The target is a bacterial SnoaL-like domain-containing protein.

Target sequence: MSQPTSPFSTLARRYLEVFNAGDATRRRALIERLFTPEATYTDPLGSVAGWDGIDTFVAGAQRQFAGLSFELGGQVDGHNHIARFQWRLGQGGASEPVVIGFDVIVTEGERISAVYGFLDKVPA

Starting nanobody: QVQLVESGGALVQPGGSLRLSCAASGFIKKNDTMRWYRQAPGKEREWVAYIIIILNYKSYEDSVKGRFTISRDDARNTVYLQMNSLKPEDTAVYYCAKEPFDAGSFGDPSWGQGTQVTVSS

Predicted starting complex, target first:
């Protein structure tokens, strides 16, 4: 049974598309559309800021995870100006994910102003 | 600065095995990525395998999947490449590289001097 589309669900899916976009021009356009100019991103690897910082970080992640893609791992739960969701990194579909993460996003208007990422499962 | 020293390269027959070692003089940080590359004469250096330390995530170039295994020994500050079912096409100088992730970006890699692997009858 499909879930109703929500603004936070749409935002989370577009956010993951940034990590899945292989073309650098398209990736940069998505970042500028989705993030505020001063947006910050923090996960266990470190912290970056602004469109340039996020673009550089995502490019590195795409290189390191070549052949894998990010998918939502469940329902997106959000209220006011924050939302949370799991994501799965793997080959997709019924395949077992390689990494499971948990992100919190903070919005400013229709854009993301901050991301806080956590890892729920990594390979043994 | 961290220095990387590869060892374990040798002459081996097709179907044989080798284990390469990459010893680091300094510590390998959790946010580092450790990579193995190879370069055959007259060819460009190509990626072989890597491990993202904080994730324990390992990845391999298609031609070596199932035959090569990257691993690490934190106590010895060493990364290994176990190479099984070796083929003449695997003949190359193998290089270890350390890619740091600092201040929101991947920095310039540190490289070792390489170790020669030759697969020949």
């Amino acid at each position: 049974m499909s879930q109703p589309t929500s603004p936070f669900s749409t935002l989370a899916r577009r956010y993951l598309e940034v990590f899945n976009a292989g073309d650098a021009t398209r990736r940069r356009a998505l970042i500028e559309r989705l993030f505020t100019p001063e947006a910050t991103y923090t996960d266990p690897l470190g912290s970056v800021a602004g469109w340039d910082g996020i673009d550089t970080f995502v490019a590195g992640a795409q290189r390191q995870f070549a052949g894998l893609s990010f998918e939502l791992g469940g329902q997106v739960d959000g209220h006011n100006h924050i939302a949370r969701f799991q994501w799965r990194l793997g080959q997709g579909g019924a395949s077992e994910p390689v990494v499971i993460g948990f992100d919190v996003i903070v919005t400013e208007g229709e854009r993301i102003s901050a991301v806080y990422g956590f890892l729920d499962k990594v390979p043994a | 600065q961290v220095q990387l020293v590869e060892s374990g390269g040798a002459l081996v027959q097709p179907g044989g095995s080798l284990r390469l070692s990459c010893a680091a003089s300094g510590f390998i940080k959790k946010n580092d990525t450790m990579r193995w590359y190879r370069q055959a004469p007259g060819k460009e250096r190509e990626w072989v395998a890597y491990i993202i330390i904080i994730l324990n995530y390992k990845s391999y170039e298609d031609s070596v999947k199932g035959r090569f295994t990257i691993s690490r020994d934190d106590a010895r500050n060493t990364v290994y490449l176990q190479m099984n079912s070796l083929k003449p096409e695997d003949t190359a100088v193998y290089y270890c590289a350390k890619e740091p992730f600092d201040a929101g970006s991947f920095g310039d890699p540190s490289w070792g001097q390489g170790t020669q692997v030759t697969v020949s009858s």

All structures and binding effects here are computed, not measured.

## Candidate 1: N56Y+Y57W

In the binder's CDR2, Asn56 hydrogen-bonds to the backbone of target Ala124, while Tyr57 rests against target Phe65, Leu68 and Val98. With N56Y+Y57W, the candidate ranks far lower than the start, which remains the incumbent. No reliable pose emerges; two larger side chains may be more than this site can accommodate.

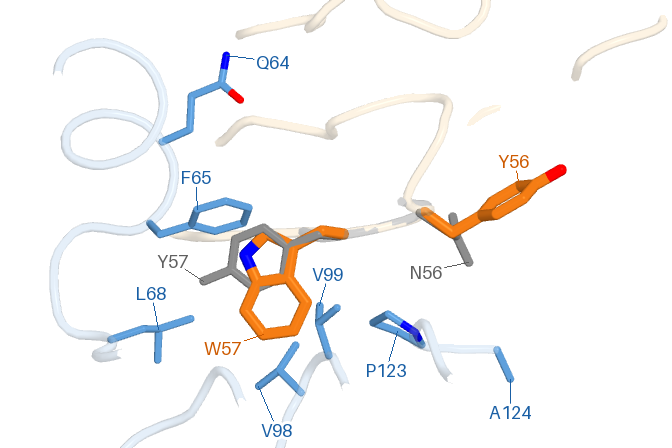
N56Y+Y57W overlaid on the earlier pose, with old side chains gray, new ones orange and target residues, including Phe65, Leu68 and Ala124, blue. Throughout, dashed lines are the polar contacts of just the one model drawn; some don't hold up in repeat predictions, and the text doesn't count them.

## Candidate 2: E99Q

E99Q neutralizes a CDR3 glutamate that only grazes target Gln64. Predicted affinity falls. The model cannot place this candidate with confidence, but since the two side chains are similar in shape, the charge probably matters.

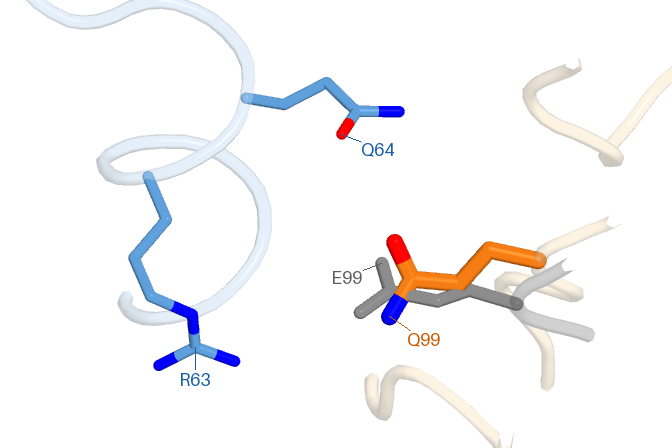
E99Q beside target Arg63 and Gln64.

## Candidate 3: T33V

Thr33 in CDR1 hydrogen-bonds to target Gln64, and T33V swaps its hydroxyl for a methyl. This ranks higher and becomes the incumbent. Val33 only brushes Gln64, but binder Phe101 gains contact with target Phe65, so better nonpolar packing may outweigh the lost bond.

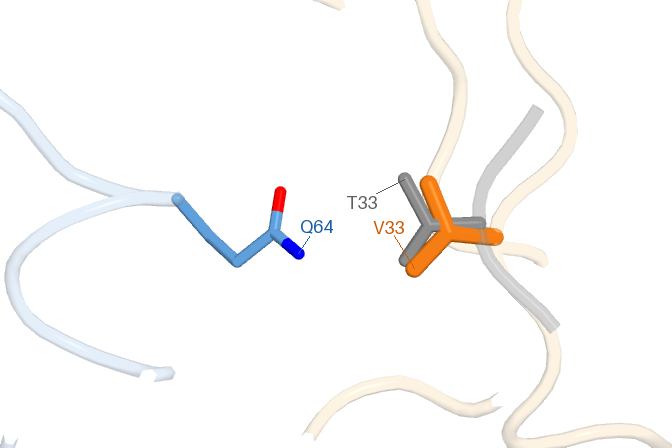
T33V next to target Gln64.

## Candidate 4: S105D

S105D puts a carboxylate on a CDR3 residue that lightly touches target Arg63. By the model, the candidate is much less likely to bind. A salt bridge would have seemed plausible, and without a dependable pose the contacts offer no explanation.

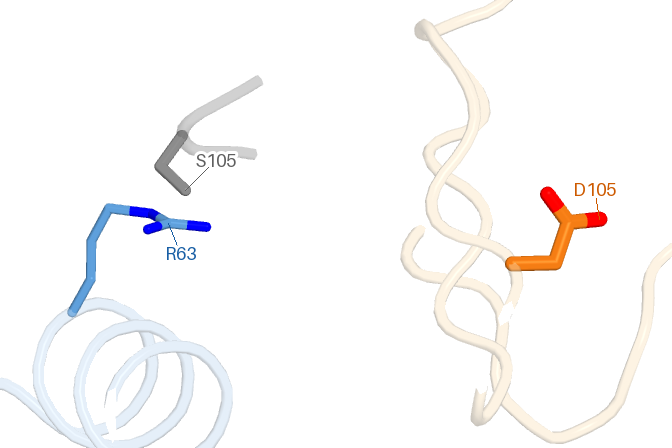
S105D superimposed on the earlier pose, near target Arg63.

## Candidate 5: I52L+N56K

I52L+N56K alters two CDR2 residues: Ile52, which lies against target Gln64 and Phe65, and Asn56, which in the incumbent bonds to the backbone of target Pro123 and Ala124. The pair is predicted to diminish binding sharply, and its placement is uncertain. Leucine's different branching or lysine's length and charge could be responsible.

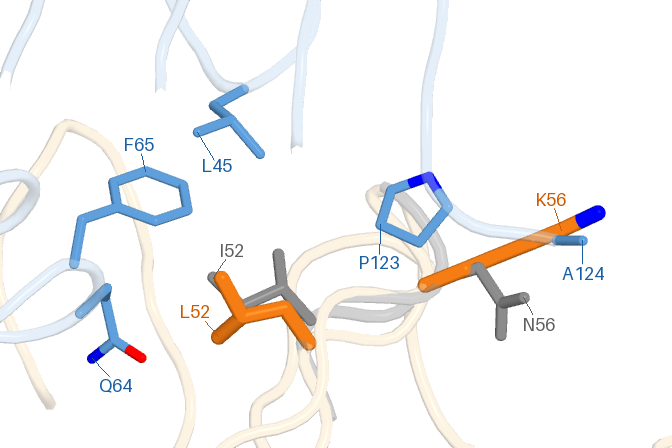
I52L+N56K with target Gln64, Phe65, Pro123 and Ala124.

## Candidate 6: I52N+Y57S

Binder Ile52 and Tyr57 both contact target Phe65, and I52N+Y57S makes them small and polar. The candidate ranks far below the incumbent, with no convincing pose. Stripping the cover from a hydrophobic patch is the likely cause, though neither edit can be singled out.

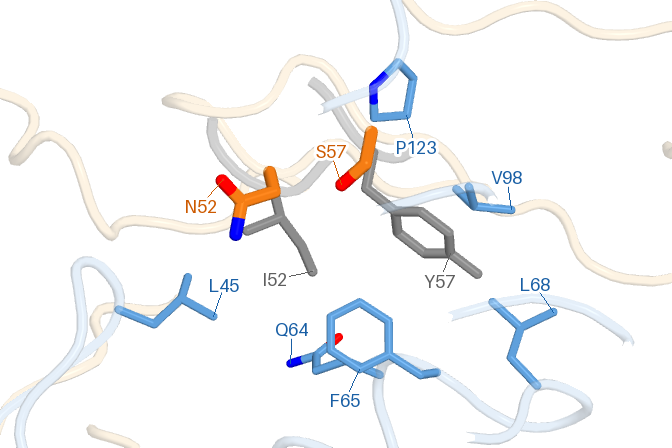
I52N+Y57S laid onto the earlier pose, around target Phe65, Leu68 and Val98.

## Candidate 7: F101Y

Phe101 in CDR3 nestles among target Leu45, Phe57, Gly60, Ala61, Gln64 and Phe65, and its backbone hydrogen-bonds to Gln64. F101Y adds a hydroxyl to the ring. Predicted affinity falls steeply, and the model no longer settles on a complex. This largely nonpolar pocket probably has neither room nor a partner for the hydroxyl.

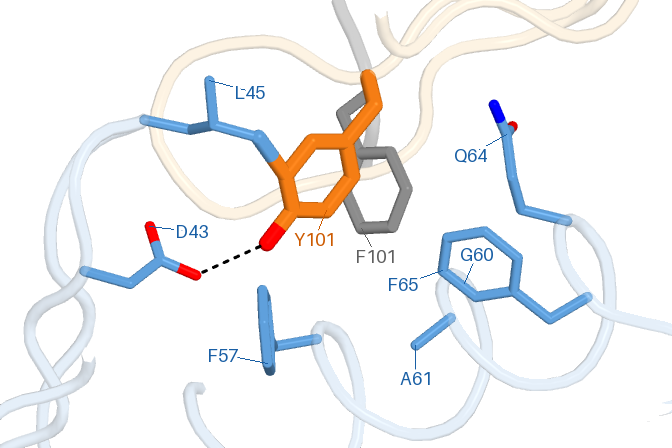
F101Y among target Leu45, Phe57, Ala61 and Phe65.

## Candidate 8: N56V

N56V removes the CDR2 amide that bonds to the target backbone at Pro123 and Ala124. The model finds binding much less likely and gives no trustworthy pose. Valine's side chain cannot hydrogen-bond, so this single edit suggests that the amide matters, consistent with the paired edits that put tyrosine or lysine here.

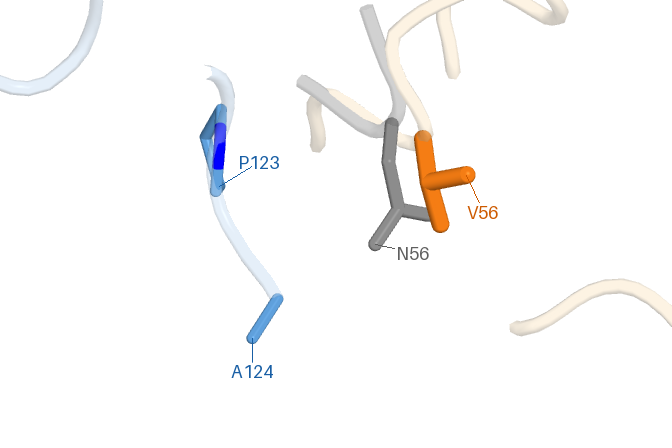
N56V overlaid on the earlier pose, beside target Pro123 and Ala124.

## Candidate 9: R35S+G104A

Arg35 in CDR1 hydrogen-bonds to target Gln64, and Gly104 in CDR3 skims target Arg63. R35S+G104A ranks lower. Ser35 makes no lasting contact, while Ala104 meets target Thr56 and binder Tyr50 gains a hydrogen bond to Gln64. These gains may fail to repay the loss of arginine, or the loop may need glycine's flexibility.

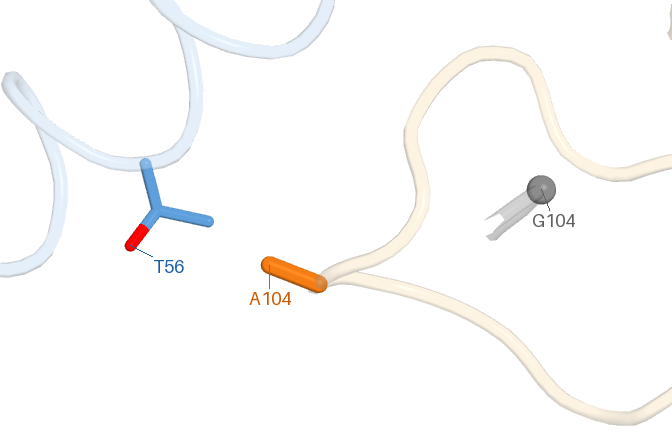
G104A near target Thr56, with the old binder laid onto the new pose.

## Candidate 10: I54A+F101L

I54A+F101L trims both Ile54, which lies on target Pro44 and Leu45 from CDR2, and Phe101, in the pocket lined by target Leu45, Phe57 and Phe65. A large fall in predicted affinity follows. No pose is well supported, but smaller side chains would presumably leave gaps at either site.

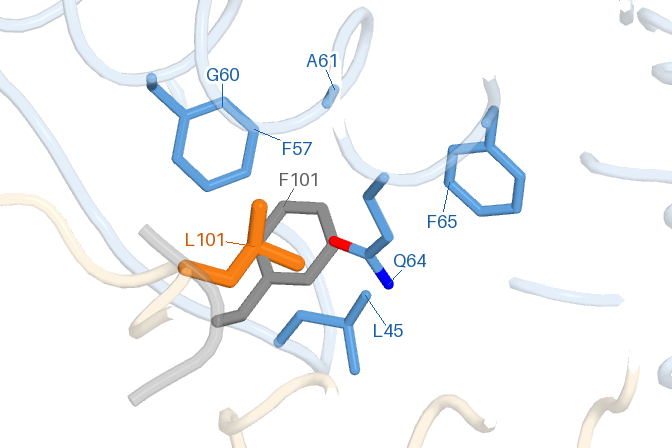
F101L with target Leu45, Phe57 and Phe65.

## Candidate 11: Y50F+F101E

Tyr50 in CDR2 leans on target Gln64 and bonds to its backbone. Y50F+F101E removes that hydroxyl and replaces the binder's pocket-filling ring with an acid. This ranks far lower, leaving the binding geometry unresolved. Burying a charge is probably costly, although the lost hydrogen bond may contribute.

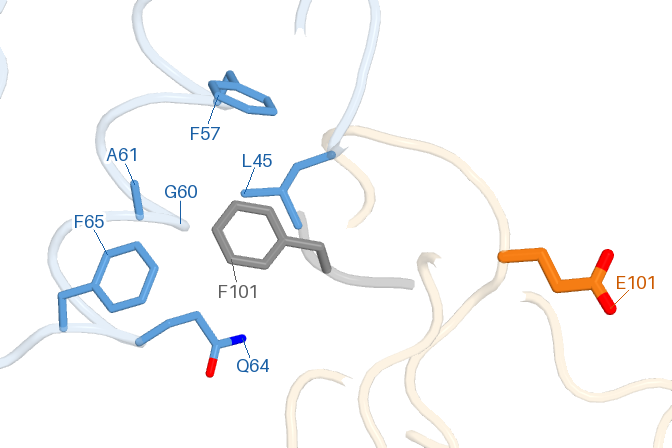
F101E superimposed on the earlier pose, among target Leu45, Phe57 and Phe65.

## Candidate 12: I54L+F106H

Binder Ile54 contacts target Pro44 and Leu45. Phe106 in CDR3, which initially lay on target Gly60 and Gln64, has no stable contact in the incumbent. I54L+F106H is predicted to boost binding, and both edits are carried forward with T33V.

Leu54 keeps the same partners, and His106 just reaches target Arg63. Elsewhere, binder Val33 settles against target Gln64, while binder Glu99 forms a salt bridge with Arg63 and a hydrogen bond to Gln64. That network may explain the gain, which cannot be assigned to either edit alone.

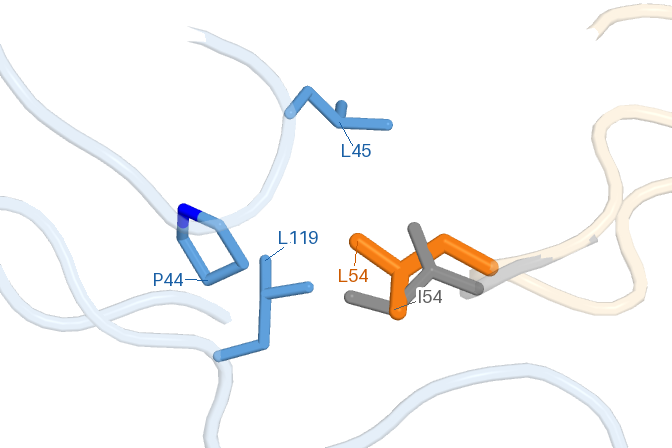
I54L with target Pro44, Leu45 and Leu119.

## Candidate 13: D32E+G107W

D32E+G107W lengthens CDR1's Asp32, which has no persistent target contact, and adds a bulky ring at CDR3's Gly107, which grazes target Arg63. Predicted affinity rises, making this the incumbent. Neither new residue holds a contact with the target. The backbone of binder Phe101 regains its bond to target Gln64, while binder Asn31 loses one to the backbone of target Leu45. The benefit may come through loop shape, but the contacts do not settle it.

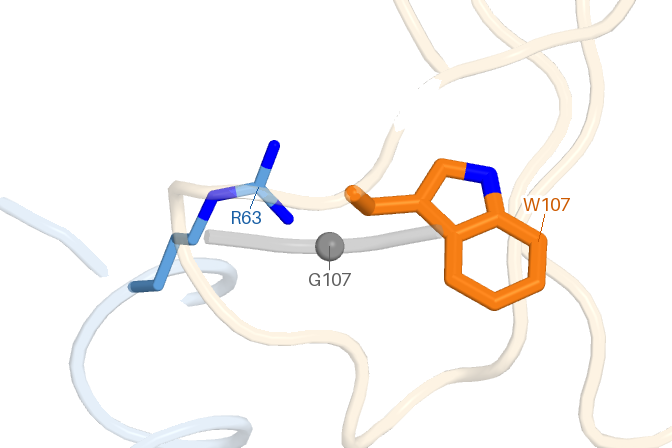
G107W shown with target Arg63.

## Candidate 14: Y57N+P100L

Binder Tyr57 covers target Phe65, Leu68 and Val98, whereas Pro100 in CDR3 makes only glancing contact with target Gln64. With Y57N+P100L, the nanobody is far less likely to bind, by the model, and cannot be placed reliably. As with serine earlier, losing the aromatic ring is a plausible cause, though the proline edit confounds it.

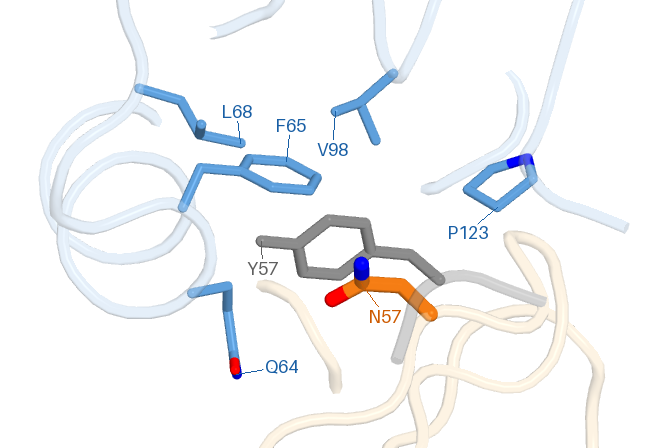
Y57N facing target Phe65, Leu68 and Val98.

## Candidate 15: P100L

P100L alone replaces the CDR3 proline at the edge of target Gln64. It ranks lower, so the incumbent stands. Leu100 touches Gln64 just as lightly, and binder Leu55 loses contact with target Val122. Proline may help shape the loop next to Phe101. The fall is milder than with Y57N included, which supports a role for Tyr57.

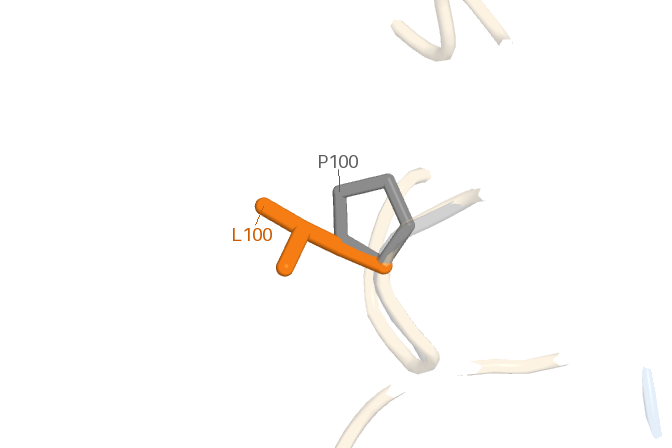
P100L, with no target residue close enough to draw.

## The best design and what the target favors

Candidate 13 is the best overall, carrying D32E+T33V+I54L+F106H+G107W. It ranks far higher than the start, and its interface is confidently predicted.

Final sequence: QVQLVESGGALVQPGGSLRLSCAASGFIKKNEVMRWYRQAPGKEREWVAYIIILLNYKSYEDSVKGRFTISRDDARNTVYLQMNSLKPEDTAVYYCAKEPFDAGSHWDPSWGQGTQVTVSS

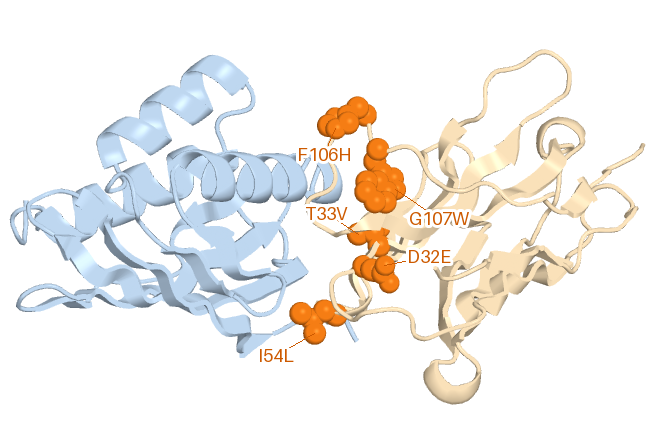
The final complex, with the target pale blue, the binder pale orange and side chains that differ from the start as orange spheres.

The predictions favor a binder that fits the target's hydrophobic surface closely. Position 101 calls for phenylalanine, set among target Leu45, Phe57, Ala61 and Phe65. CDR2 extends that cover with Ile52, Leu55 and Tyr57 around target Phe65, and a sizeable aliphatic residue at 54 against target Pro44 and Leu45.

The favored polar contacts are just as specific. Binder Asn56 holds the target's C-terminal backbone, and Glu99 pairs with target Arg63. Binder Arg35, Tyr50 and Glu99 all hydrogen-bond to target Gln64, with valine preferred over threonine beside them at 33.

The predictions argue against adding a hydroxyl at binder position 101, replacing Asn56 or Pro100, neutralizing Glu99 or placing aspartate at 105. Less directly, the paired edits warn against shrinking the hydrophobic side chains or making them polar.